A binder for late competence protein ComGE from Lactococcus faced a surface of mixed chemistry. Leucines and isoleucines lay among glutamines, asparagines and charged residues, on a site built from both helix and strand. The problem was to cover the greasy side chains without stranding their polar neighbors.

Target sequence: MAFLSFLVTFLLSALTNSRQQEVQENQQIESLNVAQMAIESQLTELSLNGSVIKIRQDSTAIIISDHGKEILRLEAQN

Starting binder, a 74-residue minibinder: PEARERAREVARELERELEGWVVRMETPDLESEDPREVAIVAFYLALAYMLKNPDEEGREAAAEAREILREAIQ

All structures and binding effects described here were computed, and none was measured. Each design mutated the best binder so far, called the template, and was compared with it.

## Design 1: position 25

Tyrosine in place of Met25 was predicted to be tolerated, with no real gain. This loop methionine only grazed target Ile71 and Leu72. The ring packed against Leu72, but that did not displace the template.

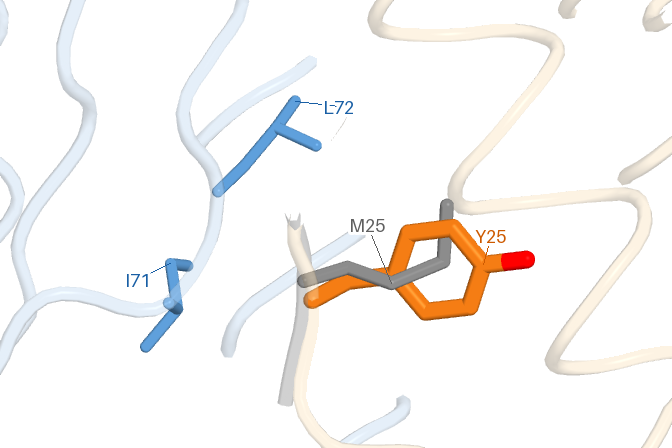
Tyrosine in place of Met25 near target Ile71 and Leu72, with the old side chain gray, the new one orange and target residues blue. These views use one predicted model apiece and draw its polar contacts as dashes; the discussion ignores those that don't recur across predictions.

## Design 2: positions 25 and 34

Proline in place of Met25, with serine in place of Asp34, scored level with the template and was not kept. Proline remained at the fringe of the interface, while serine removed a negative charge near target Glu25. Any relief may have been offset as binder Glu26 lost its salt bridge to target Lys69.

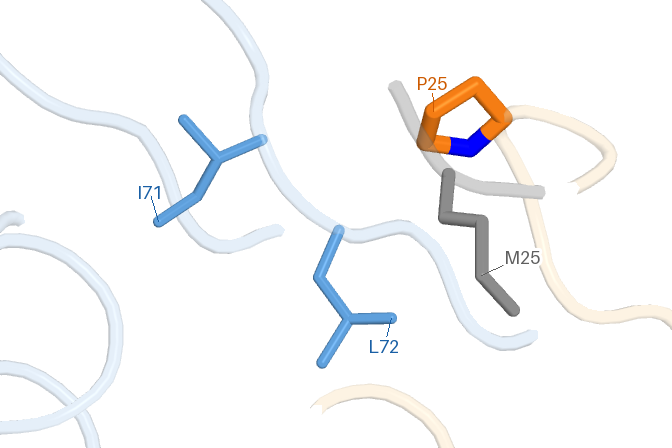
Proline in place of Met25, near target Ile71 and Leu72.

## Design 3: position 69

Isoleucine in place of Leu69 was predicted to be harmless. Both isomers packed from the binder's third helix against target Ile29, suggesting that branching mattered little here. Leucine stayed.

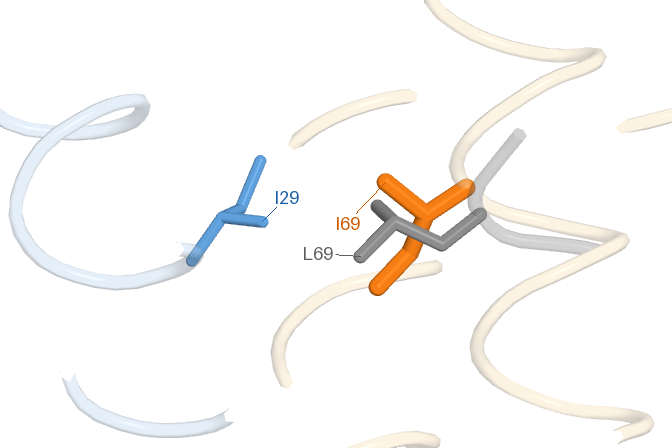
Isoleucine in place of Leu69, beside target Ile29.

## Design 4: positions 27 and 50

With glycine in place of Thr27 and valine in place of Met50, the modelled interface deteriorated. Position 27 only brushed target Gln28 either way. Methionine, however, had reached from the second helix to target Gln36, Ile39 and Glu40, whereas the shorter valine made no steady contact, and the binder shifted. Lost reach was a plausible cause, although glycine could also have loosened the loop.

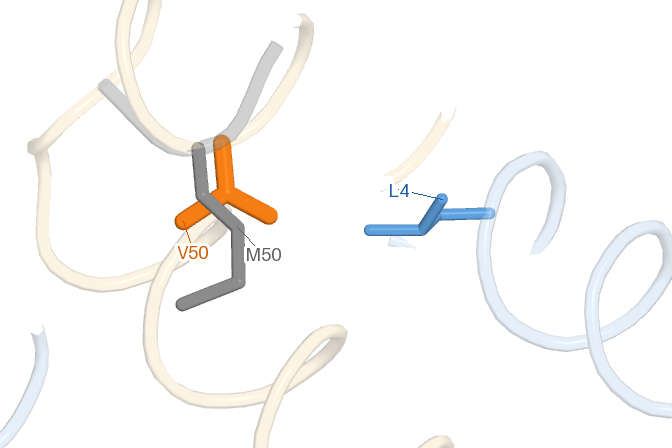
Valine in place of Met50, with the old binder laid onto the new pose and target Leu4 drawn.

## Design 5: positions 22 and 48

Isoleucine in place of both Val22 and Ala48 was predicted to be severely damaging, leaving no reliable binding arrangement. Val22 had paired its backbone with target Glu75 and rested against Gln77. Ala48 had sat just within reach of target Leu72 and Leu74, perhaps with little room to grow, but neither mutation was tested alone.

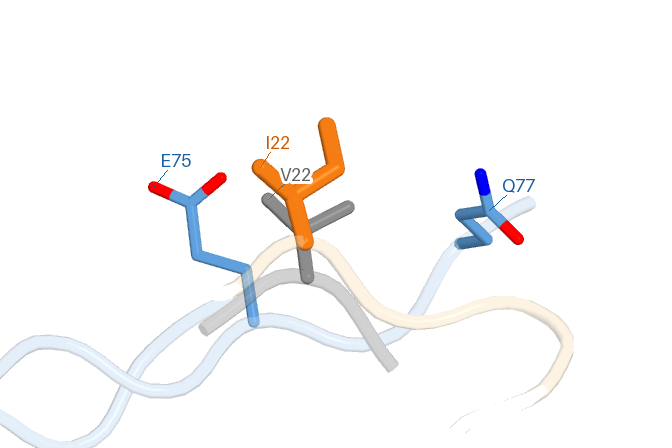
Isoleucine in place of Val22, laid onto the earlier design's pose beside target Glu75 and Gln77.

## Design 6: positions 36 and 69

Phenylalanine in place of both Arg36 and Leu69 scored far below the template, and the binder could not be placed with confidence. Arginine had formed a salt bridge with target Glu25 and a hydrogen bond with Asn26, which phenylalanine cannot do. The other ring might also have crowded target Ile29.

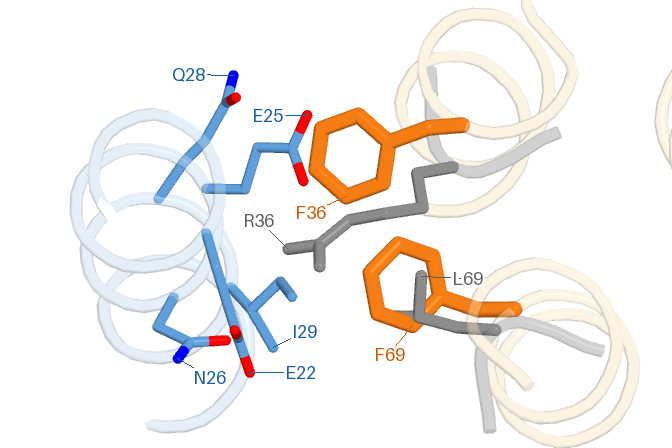
Phenylalanine in place of Arg36 and Leu69, with target Glu22, Glu25, Asn26, Gln28 and Ile29.

## Design 7: positions 36 and 47

Asparagine in place of Arg36, with tyrosine in place of Leu47, was computed to be highly unfavorable and gave no trustworthy complex. Asparagine lacks the charge to pair with target Glu25, and tyrosine may have been too bulky where leucine had fitted against target Leu32 and Gln36. Both designs lacking Arg36 fared very poorly, which hinted at its importance, though each carried another mutation.

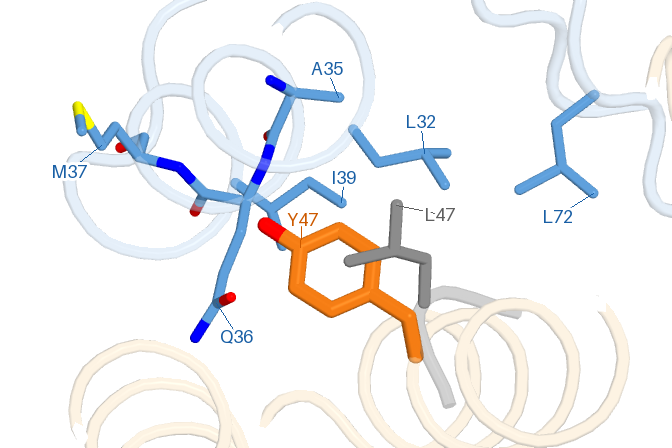
Tyrosine in place of Leu47, laid onto the earlier design's pose among target Leu32, Ala35, Gln36, Met37, Ile39 and Leu72.

## Design 8: positions 20 and 24

Tyrosine in place of Gly20 and alanine in place of Arg24 were together predicted to be harmful. Their backbone hydrogen bonds, to target Gln77 and Arg73 respectively, survived. Alanine gave up the packing of arginine's long side chain against target Arg73, a possible cost that could not be separated from the effect of tyrosine.

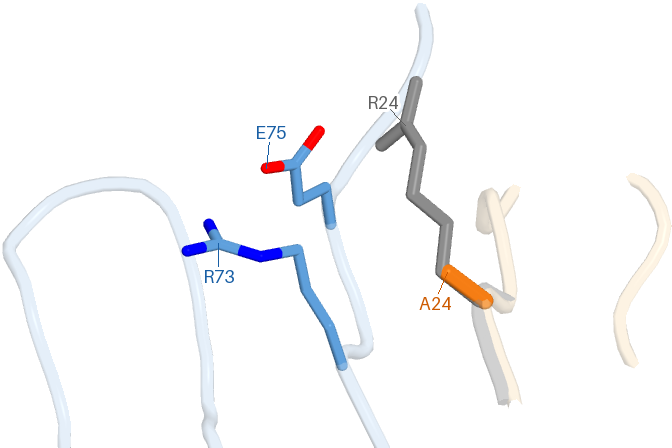
Alanine in place of Arg24, near target Arg73 and Glu75.

## Design 9: position 43

Tyrosine in place of Phe43 was predicted to be advantageous, and this design became the template. The ring, on the second helix, still packed against target Leu32 and Asn33, while the new residue added hydrogen bonds to Asn33 and Gln36. A hydroxyl apparently suited this boundary between hydrocarbon and amide side chains, engaging the amides without sacrificing packing.

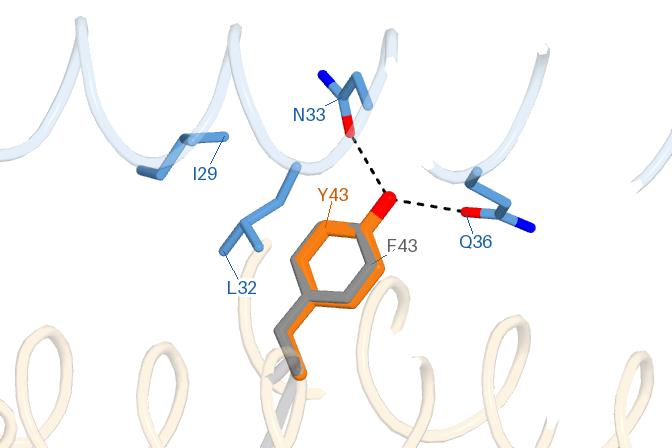
Tyrosine in place of Phe43, among target Ile29, Leu32, Asn33 and Gln36.

## Design 10: positions 25 and 67

The modelled interface improved with tryptophan in place of Met25 and arginine in place of Glu67, and both were carried forward. Tryptophan, like methionine, only skimmed target Ile71 and Leu72, and position 67 had no lasting target contact before or after. Elsewhere, binder Thr27 gained a backbone hydrogen bond to target Gln28. The mutated residues' own contacts did not explain the gain.

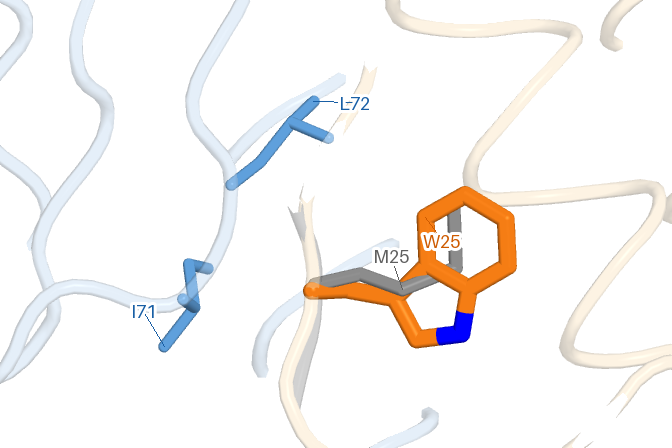
Tryptophan in place of Met25, near target Ile71 and Leu72.

## Design 11: positions 44 and 62

Phenylalanine in place of Tyr44, with valine in place of Ala62, scored above the template and replaced it. Phenylalanine gave up a hydrogen bond to target Gln28 but kept the packing against Gln28, Leu32 and Leu72. Valine, on the third helix, met target Gln36 as alanine had, perhaps filling the space more fully. The benefit could be assigned only to the pair.

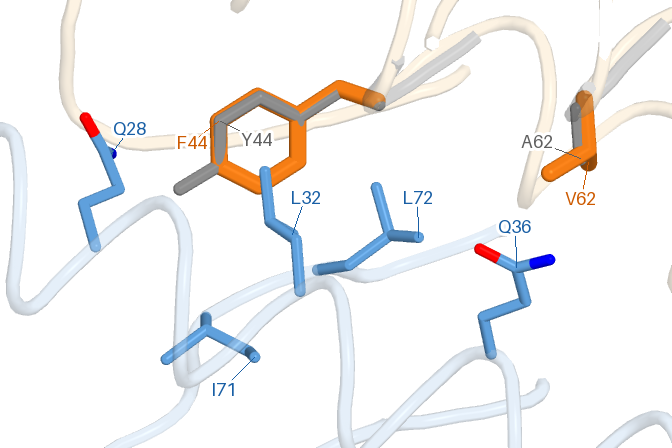
Phenylalanine in place of Tyr44 and valine in place of Ala62, with target Gln28, Leu32, Gln36, Ile71 and Leu72.

## Design 12: position 20

Leucine in place of Gly20 made no appreciable difference to predicted binding, so glycine stayed. This loop position held target Gln77 through a backbone hydrogen bond, which leucine preserved just as tyrosine had.

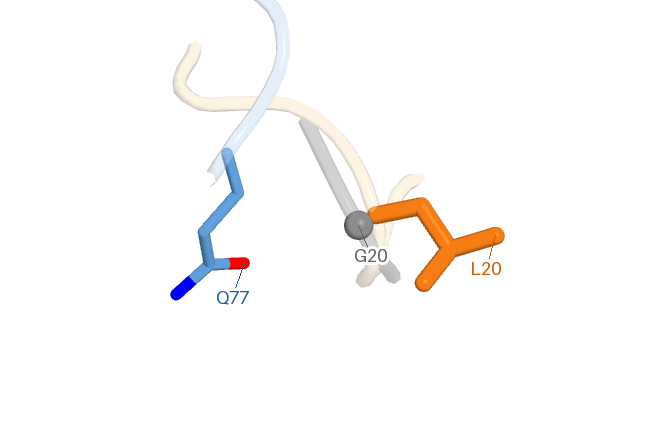
Leucine in place of Gly20, beside target Gln77.

## Design 13: position 23

Glutamate in place of Val23 was predicted to be very damaging. Valine, on the binder's strand, had only lightly touched target Leu72, Arg73 and Leu74. Glutamate packed against Leu74, probably putting a charge in greasy surroundings, where shedding water is costly. The neighboring binder loop also lost its salt bridge to target Lys69 and its hydrogen bond to Gln28.

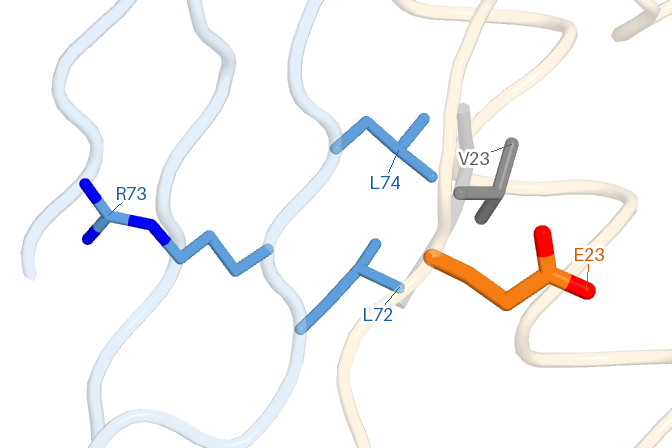
Glutamate in place of Val23, near target Leu72, Arg73 and Leu74.

## Design 14: position 40

With serine in place of Ile40, the modelled interface deteriorated sharply. Isoleucine had packed from the second helix against target Glu25, Gln28 and Ile29, whereas serine made only glancing contact. The small, polar side chain probably left a gap that new contacts elsewhere could not make up for.

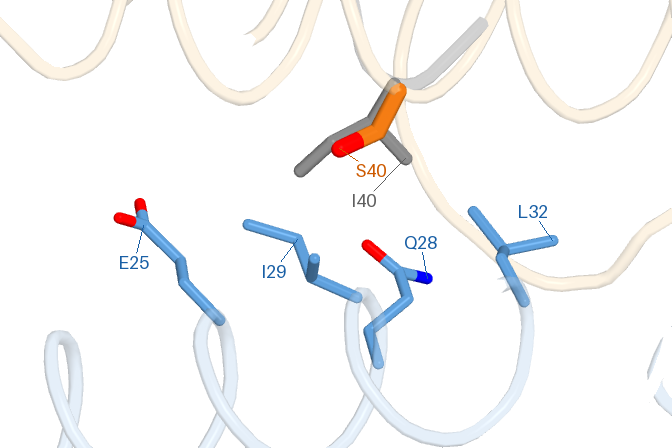
Serine in place of Ile40, near target Glu25, Gln28, Ile29 and Leu32.

## Design 15: positions 22 and 44

Threonine in place of Val22, with tyrosine in place of Phe44, was predicted to be tolerated but left the template unchanged. Threonine kept the backbone pairing with target Glu75 while losing the packing on Gln77. Tyrosine restored the hydrogen bond to target Gln28 without a net gain, suggesting that the ring mattered more than the hydroxyl, unless the mutations offset each other.

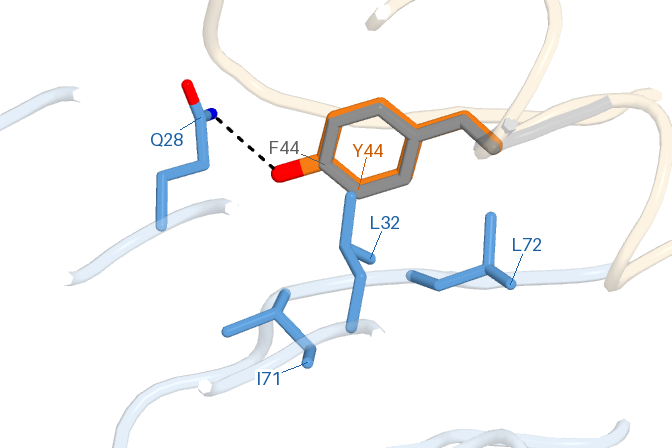
Tyrosine in place of Phe44, among target Gln28, Leu32, Ile71 and Leu72.

## Design 16: position 52

Arginine in place of Lys52 scored about even with the template and was not adopted. Both residues packed against target Leu74, presumably through the hydrocarbon stretch that each side chain offers.

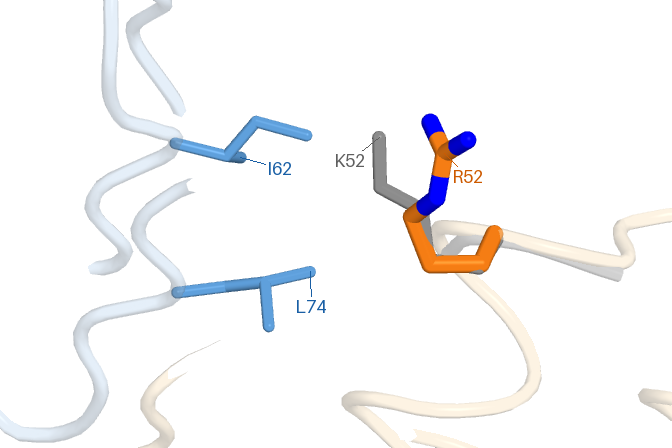
Arginine in place of Lys52, near target Ile62 and Leu74.

## What the predictions favored

Design 11 was the overall best, scoring far above the starting binder with a confidently predicted interface. It carried Trp25, Tyr43, Phe44, Val62 and Arg67.

Final sequence: PEARERAREVARELERELEGWVVRWETPDLESEDPREVAIVAYFLALAYMLKNPDEEGREAVAEARRILREAIQ

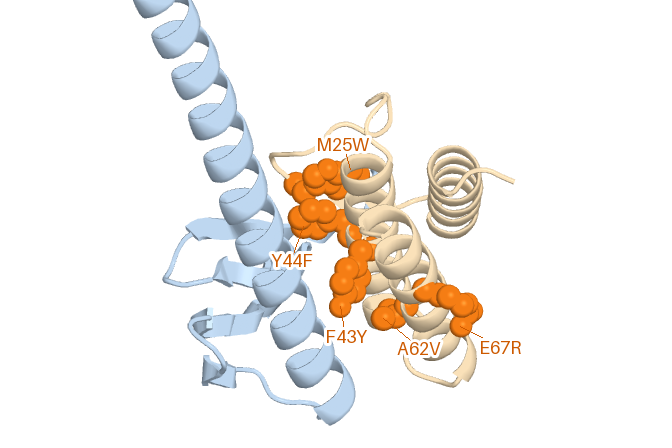
The final complex, with the target pale blue, the binder pale orange and side chains that differ from the start as orange spheres.

The predictions favored a binder strand whose Val22 and Arg24 paired through the backbone with target Glu75 and Arg73, with Trp21 packed alongside and a nonpolar residue at position 23. On the second helix, they favored substantial hydrophobic side chains: Ile40 against target Ile29, an aromatic ring at position 44 and Leu47 against target Leu32, and Met50 and Leu51 against target Ile39. Polar groups fitted where the target offered partners, notably Tyr43 with target Asn33 and Gln36, and Arg36 with target Glu25.

The clearest things to avoid were a negative charge at binder position 23 and a small polar residue at position 40. Paired mutations also cautioned, less certainly, against removing Arg36, shortening Arg24 or Met50, and adding bulk at positions 22, 47, 48 or 69.